The target is a YdhG-like domain-containing protein from Bacillota, and the sequence shown may be just one domain of it. The binding site is mostly helical, with both polar and hydrophobic side chains.

Target sequence: MAFASIDDYINSLDENRKSCIYEFVAFMKTEFPKITPKICFAMPMWWVGVKMYDGYVGISAAKKHYSIHLHSEDYLSNLKNVLPKCNFGKRCINIEYGDEQTVSVVKQFVKDYFNSIL

The binder is a nanobody, numbered sequentially along its chain rather than by an antibody scheme.

Starting sequence: QVQLQESGGGLVQPGGSLRLSCAASGSTSRIFLMGWYRQAPGKQRELVAAIFRSGVAIYADSVKGRFTISRDNAKNTVYLQMNSLKPEDTAVYYCTAIVSSPPDMYWGQGTQVTVSS

Predicted complex (target, then binder):
């Protein structure tokens, strides 16, 4: 299960999951063009770099939902205040495929998070 | 430190309209989200609407199409236009703000909205 590239990861997904993951990757490229994502922990990940204390964002596709990962307890806690009905993992939020409002909120938090540590 | 001042609550008949306002003061340059929560007697506080500095807005399903949130970034003020009000909208409405770096959440004192004949 080692993917050589982001494209290989996306192409491994069925069409529904592919579109959700691809859209988030495109959003990150638009907002943070200087950060090149790479496959880490079997998923696409964006790392902030050495000077920013291991800050990262990641996205992973599962069967029933996808997860957006971020290394900030504070941002996840505040995200939970806004989206209390969503399921949260250890360092991620789970998003049902097709839930456009939830991903729109998560994108805003990811943008603010990365801007706060870059 | 952010302080939030709500206004615009009151008593209104079913089908009527109200406009809530909330002005933020203090360290407002770091506010990235403002919004409204409400709490009816015996119920948990719930999100009504929120708006990011970018203008992206979200709404609870129960208010979509009836309520509109908007933001004046220059005045650090958020507005909630509430149309087609129902008795079920009766609650204390709380203004909220989330700041960045580090994230923290601030609350107003609340304003009562009562929808009754």
């Amino acid at each position: 299960m080692a993917f050589a590239s982001i494209d290989d990861y996306i192409n491994s997904l069925d069409e529904n999951r592919k579109s959700c993951i691809y859209e988030f990757v495109a959003f990150m490229k638009t907002e943070f063009p200087k950060i090149t994502p790479k496959i880490c922990f079997a998923m696409p990940m964006w790392w902030v770099g050495v000077k920013m204390y291991d800050g990262y964002v990641g996205i992973s596709a599962a069967k029933k939902h996808y997860s957006i990962h971020l290394h900030s307890e504070d941002y996840l806690s505040n995200l939970k205040n806004v989206l209390p009905k969503c399921n949260f993992g250890k360092r991620c939020i789970n998003i049902e495929y097709g839930d456009e409002q939830t991903v729109s909120v998560v994108k805003q938090f990811v943008k603010d998070y990365f801007n706060s540590i870059l | 430190q952010v302080q939030l001042q709500e206004s615009g609550g009151g008593l209104v008949q079913p089908g009527g309209s109200l406009r809530l306002s909330c002005a933020a003061s203090g360290s407002t340059s770091r506010i990235f989200l403002m919004g409204w929560y409400r709490q009816a007697p015996g119920k948990q506080r719930e999100l009504v609407a929120a708006i990011f500095r970018s203008g992206v807005a979200i709404y609870a399903d129960s208010v979509k199409g009836r309520f509109t949130i908007s933001r004046d970034n220059a005045k650090n003020t958020v507005y909630l236009q509430m149309n087609s009000l129902k008795p079920e909208d009766t609650a204390v409405y709380y203004c909220t703000a989330i700041v960045s770096s580090p994230p923290d959440m601030y609350w107003g004192q609340g304003t009562q909205v009562t929808v009754s004949s």

At the outset, its three binding loops (CDR1 to CDR3) and part of its framework meet target residues between D74 and D112. Each step mutates the current lead, the best design so far. However plausible they look, all structures and binding effects here are computed, not measured.

Problem: A to T at position 57 replaces a CDR2 residue with no steady target contact. Is the result predicted to be a stronger partner than the starting design?

Solution: Yes, a stronger partner, and it becomes the current lead. T57 only grazes target Q101, too little to explain the gain.

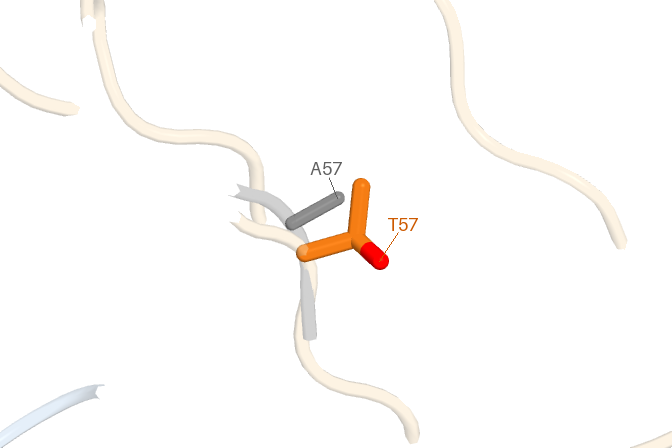
A to T at position 57, with no target residue near enough to draw; close-ups show old side chains in gray, new ones in orange and target residues in blue. In every panel, a dashed line is a polar contact in that particular model; some don't hold up in repeat predictions, and the text doesn't count them.

Problem: P to L at position 103 alters a CDR3 residue resting against target D74 and Y75. Classify it as affinity-enhancing, affinity-reducing or neutral.

Solution: Strongly affinity-reducing, by prediction. Yet L103 keeps both contacts and adds target N78, while binder K64 and S100 gain hydrogen bonds to target Q101 and D112. Leucine may fit poorly or loosen a loop that proline restrained.

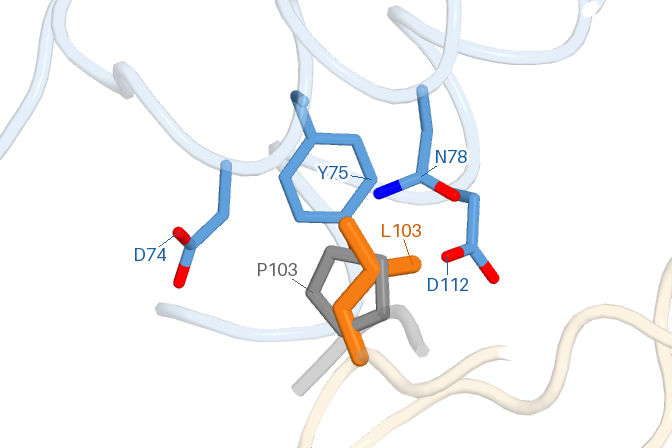
P to L at position 103, with target D74, Y75, N78 and D112.

Problem: CDR3 takes I to P at position 98, P to Y at 103 and D to G at 104. I98 packs against target N78, P103 meets D74 and Y75, and D104 grazes N78. What is the predicted effect on binding?

Solution: Negative, by a wide margin. Y103 lies against target D74, S77 and N78 and hydrogen-bonds to D74 (through backbone) and N81, but P98 hardly reaches N78 and G104 loses contact. Moving a proline and adding a glycine may distort the loop.

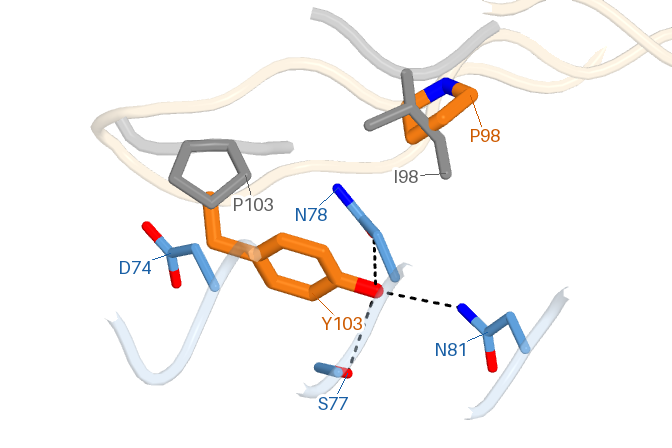
P to Y at position 103 and I to P at 98, with the old binder laid onto the new pose, near target D74, S77, N78 and N81.

Problem: V to A at position 56 shortens a CDR2 side chain that leans on target Q108. Would you expect it to help engagement?

Solution: No, it is predicted to hinder engagement severely. A56 makes no steady contact, and framework L47 leaves target V82, although binder I98 gains F109. Alanine is probably too short to reach the helix.

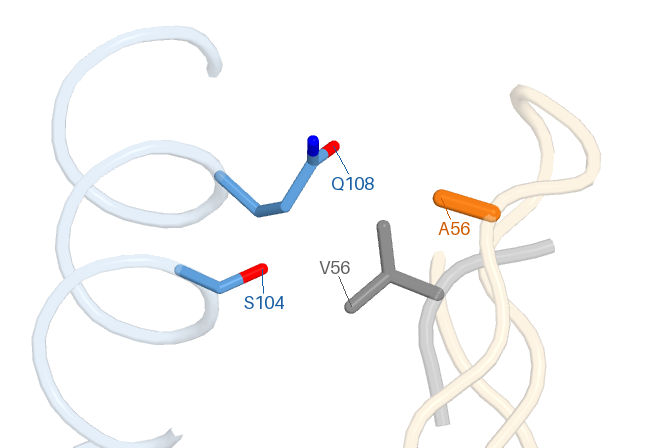
V to A at position 56, with target S104 and Q108.

Problem: S to R at position 54 replaces a CDR2 serine hydrogen-bonded to target Q108. Does the variant bind more tightly in the model?

Solution: No, it is predicted to bind much less tightly. No reliable pose emerges, so its contacts are unknown. A long, charged side chain may not fit where serine does.

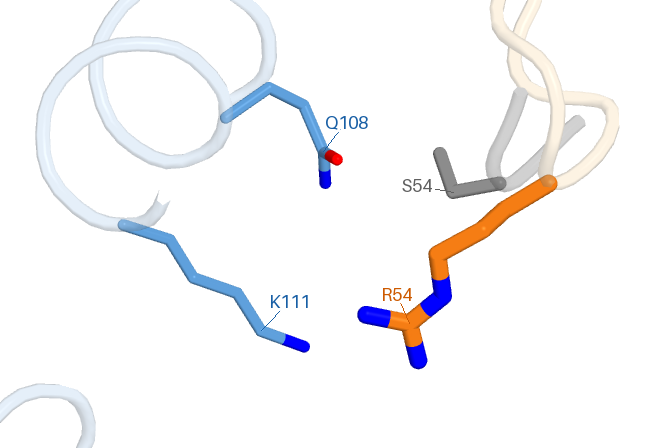
S to R at position 54, with target Q108 and K111.

Problem: This step combines I to K at position 58 and Y to T at 59, in CDR2, with S to F at 101, in CDR3. I58 contacts target Q101 and V105, Y59 has a backbone hydrogen bond to Q101, and S101 brushes Y75 and S116. Does the target gain a stronger partner?

Solution: No, a far weaker one is predicted, and its placement is uncertain. A charge beside hydrophobic target V105 could be costly, but no mutation can be singled out.

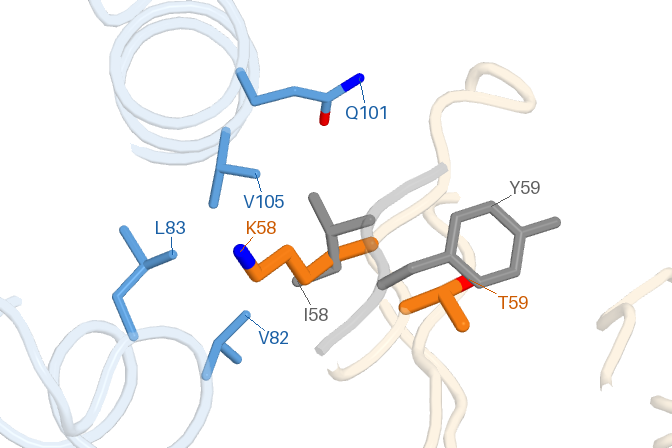
I to K at position 58 and Y to T at 59, with target V82, L83, Q101 and V105.

Problem: The mutations are Y to N at position 59, D to H at 104 and M to Y at 105. Y59 has its backbone bond to target Q101, D104 grazes N78, and M105, in CDR3, rests on N81. How would you classify the variant?

Solution: Affinity-reducing in the model. Y105 covers target N78 and N81, but N59 and H104 make no steady contact, and binder I98 leaves N78. Those losses may outweigh the larger ring's packing.

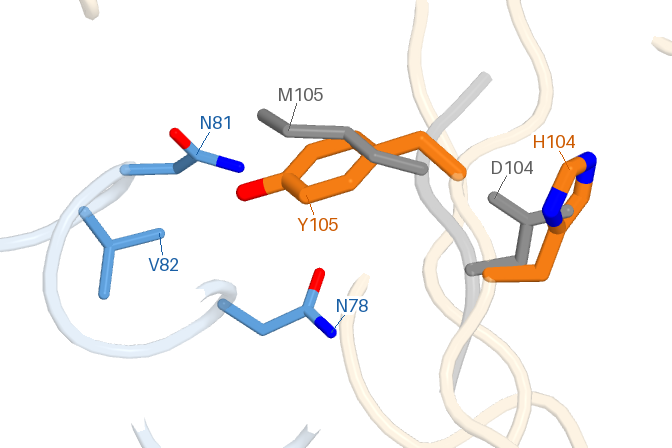
M to Y at position 105 and D to H at 104, with target N78, N81 and V82.

Problem: D to Y at position 104 swaps an acid that skims target N78 for an aromatic residue. What is the predicted effect?

Solution: Positive, and the variant becomes the current lead. Y104 also only skims N78, so contacts do not explain the gain. Removing a negative charge may help near a site bearing target D74 and D112.

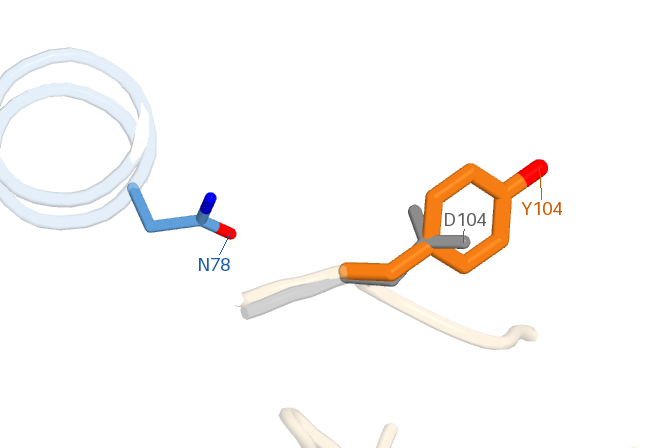
D to Y at position 104, with target N78.

Problem: S to G at position 101 removes a side chain that lightly touches target Y75 and S116. Should it help engagement?

Solution: No, predicted engagement is about the same, so the lead stays. G101 makes a backbone hydrogen bond to target Y75, perhaps offset by the cost of a more flexible loop.

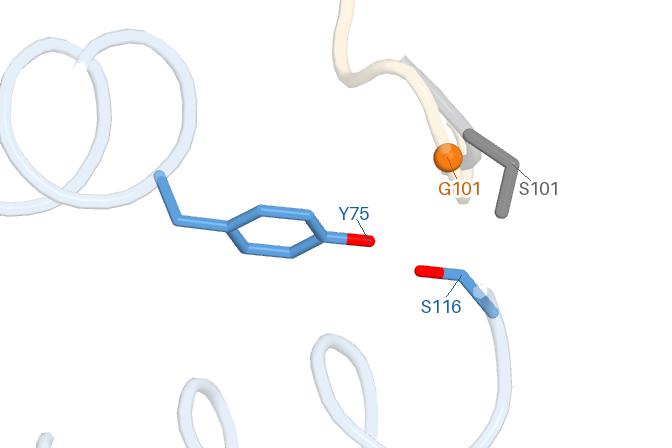
S to G at position 101, with target Y75 and S116.

Problem: This step makes I to R at position 58, S to N at 100 and Y to L at 104. I58 sits on target V105, S100 in CDR3 brushes Y75 and D112, and Y104 skims N78. Is modelled binding tighter than the current lead's?

Solution: No, it is predicted to be less tight. R58 lies against target L83 and V105, N100 contacts Y75 and hydrogen-bonds to N78 and D112, and L104 still skims N78. Binder F32 and V99 gain contacts, but L33 loses target F109 and P103 loses Y75. The new polar bonds may not repay that lost packing and a charge among hydrophobic residues.

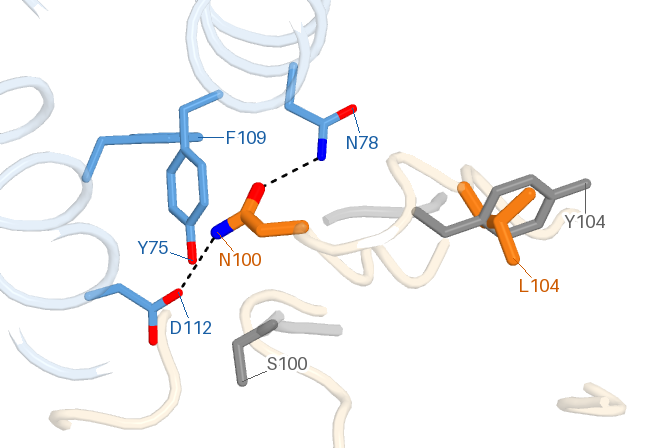
S to N at position 100 and Y to L at 104, with target Y75, N78, F109 and D112.

Problem: F to H at position 32, in CDR1, comes with V to W at 56 and Y to Q at 104. F32 packs against target F109 and D112, V56 against Q108, and Y104 skims N78. Could this be a stronger partner?

Solution: No, the prediction is a much weaker one. The pose shifts: H32 meets target Y75 and hydrogen-bonds to N78 and D112, W56 lands on K111, and Q104 loses contact. Binder S101 gains bonds to target D74, but F52 trades V105 for D112 and S54 loses Q108. A polar ring at 32 or extra bulk at 56 may dislodge the binder.

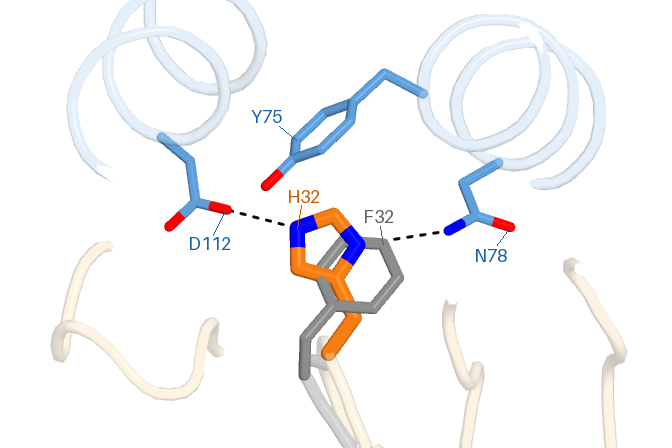
F to H at position 32, with the old binder laid onto the new pose, near target Y75, N78 and D112.

Problem: The mutations are V to L at position 56, I to V at 58 and P to I at 103. V56 contacts target Q108, I58 contacts V105, and P103 meets D74, Y75 and N78, with a backbone hydrogen bond to N78. Is the variant affinity-enhancing, affinity-reducing or neutral?

Solution: Affinity-enhancing, by prediction, and all three are carried forward in the current lead. L56 packs against target S104 and V105, while V58 only brushes V82, Q101 and V105. I103 lacks the hydrogen bond but keeps proline's neighbors and adds F109; binder I98 leaves N78. Better hydrophobic fit is plausible, and isoleucine's branch near the backbone may restrain the loop more than leucine does in step 2. No single mutation can take the credit.

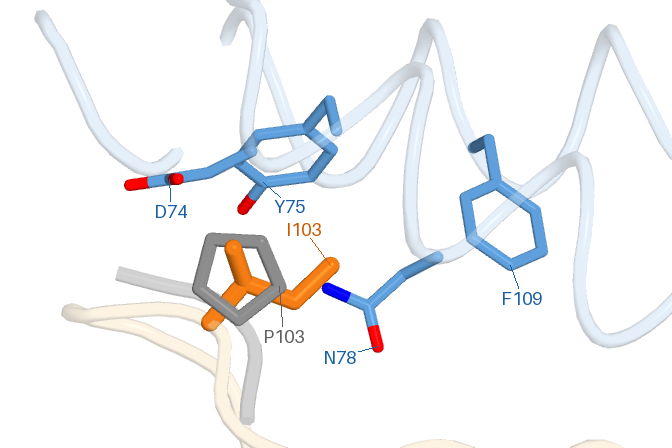
P to I at position 103, with target D74, Y75, N78 and F109.

Problem: I to A at position 103 trims the side chain touching target D74, Y75, N78 and F109. What is the predicted effect?

Solution: Negative. A103 keeps only D74 and Y75. Binder F32, I98 and S101 gain contacts with target Y75, N78 and S116 respectively, apparently too little to replace isoleucine's reach in this lead.

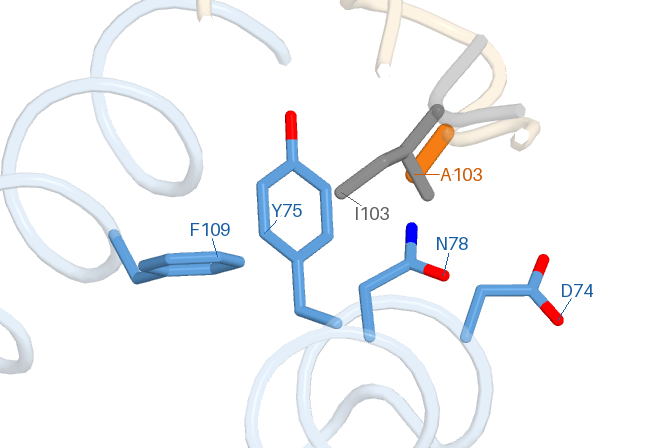
I to A at position 103, with target D74, Y75, N78 and F109.

Problem: V to L at position 99 lengthens a CDR3 residue with no steady target contact. Would you expect it to help?

Solution: No, engagement seems unaffected in the model, and V99 stays. L99 also makes no steady contact, which probably explains the tolerance, though binder I98 regains target N78.

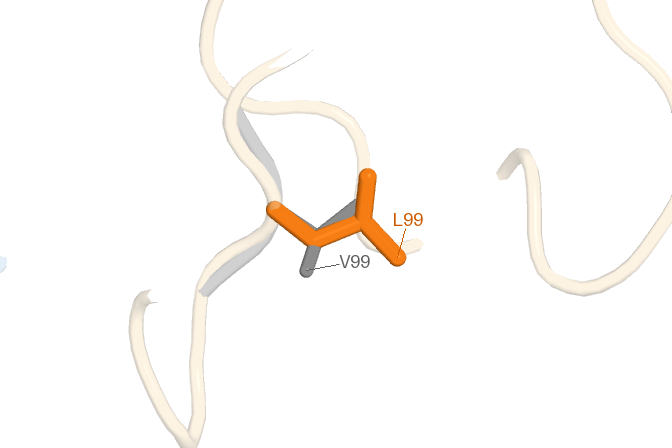
V to L at position 99, with no target residue near enough to draw.

Problem: S to F at position 100 puts a ring where serine brushes target Y75 and D112. Is tighter binding predicted?

Solution: No, much weaker binding is predicted. F100 packs against both residues, and binder L47 and I98 gain contacts, but F32 moves from target D112 to Q108 and S54 loses its hydrogen bond to Q108. The ring seems to crowd its neighbors.

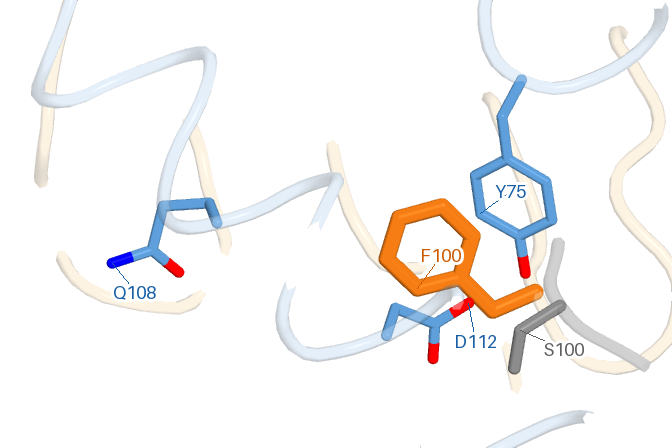
S to F at position 100, with target Y75, Q108 and D112.

Problem: S to F at position 100 now joins S to G at 101 and I to A at 103. S100 brushes target Y75 and D112, S101 grazes S116, and I103 spans D74, Y75, N78 and F109. Does this give a stronger partner?

Solution: No, a far weaker one, by prediction. F100 lies against target Q108, F109 and D112, and binder F52 loses Q108. G101 makes a backbone hydrogen bond to D112, as A103 does to Y75 and D112. Smaller neighbors apparently cannot offset the ring.

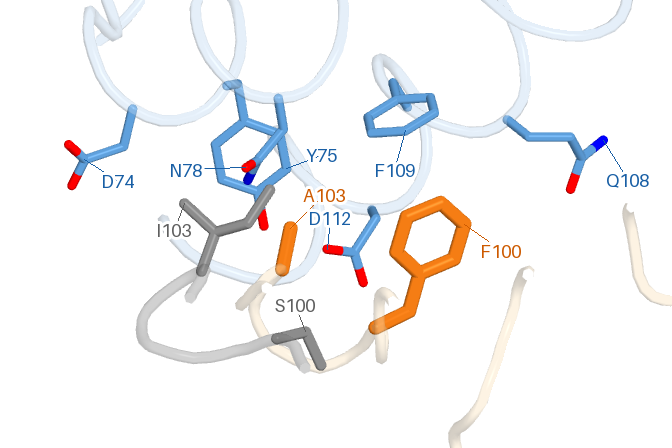
I to A at position 103 and S to F at 100, with target D74, Y75, N78, Q108, F109 and D112.

Problem: F to L at position 52 replaces a CDR2 ring spanning target V105, Q108 and F109. How would you classify it?

Solution: Affinity-reducing in the model. L52 retains only Q108, though binder I98 regains N78. Leucine probably lacks the breadth to cover both hydrophobic residues.

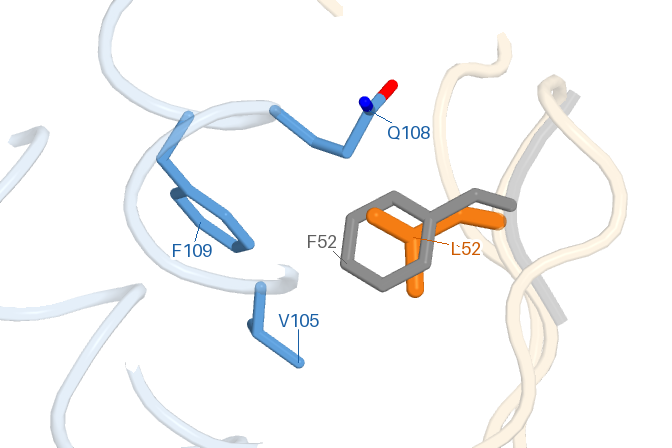
F to L at position 52, with target V105, Q108 and F109.

Problem: S to T at position 54 accompanies S to G at 101 and I to A at 103. S54 hydrogen-bonds to target Q108, S101 grazes S116, and I103 spans D74, Y75, N78 and F109. What is the predicted effect?

Solution: Neutral, so the lead stays. T54 keeps the hydrogen bond and also packs against Q108. G101 makes a backbone bond to Y75, and A103 touches Y75 and makes one to N78, which binder I98 also regains. These gains may offset the loss that A103 causes alone.

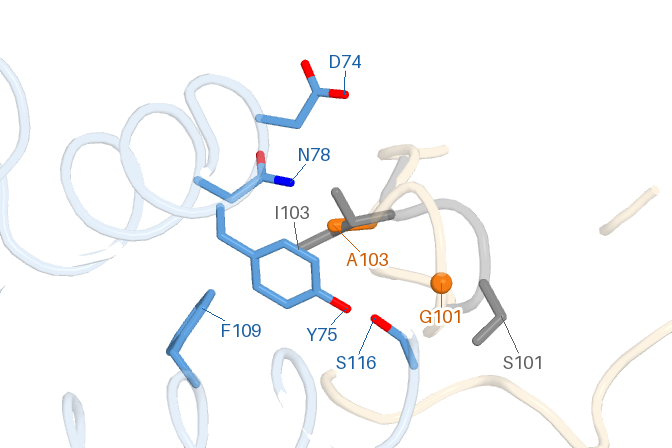
I to A at position 103 and S to G at 101, with target D74, Y75, N78, F109 and S116.

The best design overall comes from step 12. It carries V to L at position 56, A to T at 57, I to V at 58, P to I at 103 and D to Y at 104. Its predicted binding is far better than the starting design's, and its interface is modelled with confidence.

Final sequence: QVQLQESGGGLVQPGGSLRLSCAASGSTSRIFLMGWYRQAPGKQRELVAAIFRSGLTVYADSVKGRFTISRDNAKNTVYLQMNSLKPEDTAVYYCTAIVSSPIYMYWGQGTQVTVSS

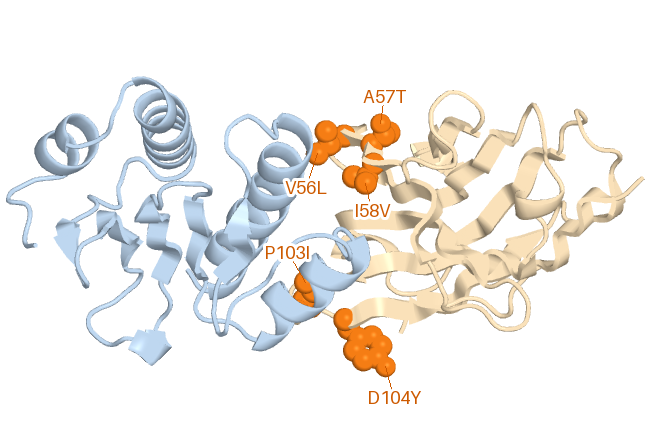
The final complex, with the target in pale blue, the binder in pale orange and side chains that differ from the start as orange spheres.

The predictions favor a binder that covers target V105 and F109 with well-fitted hydrophobic side chains. Binder F52 spans both and does better than leucine, L56 meets S104 and V105, and F32, L33 and I103 gather around F109. Isoleucine at 103 also reaches D74, Y75 and N78, and outperforms alanine when nothing else changes. A small hydroxyl side chain at 54 suits target Q108. Binder L47 on target V82, M105 on N81 and the Y37 hydrogen bond to the N81 backbone complete the interface, though none is tested alone. Threonine at 57 and tyrosine at 104 are favored despite little direct contact, while 99 and 101 tolerate the modest changes tried.

The predictions disfavor arginine at 54, alanine at 56, phenylalanine at 100 and leucine in place of proline at 103. Positive charge at 58, histidine at 32 and tryptophan at 56 are also suspect, but appear only in combinations. Extra contacts often accompany weaker predicted binding, so the models favor additions that preserve the existing fit around target V105, Q108 and F109.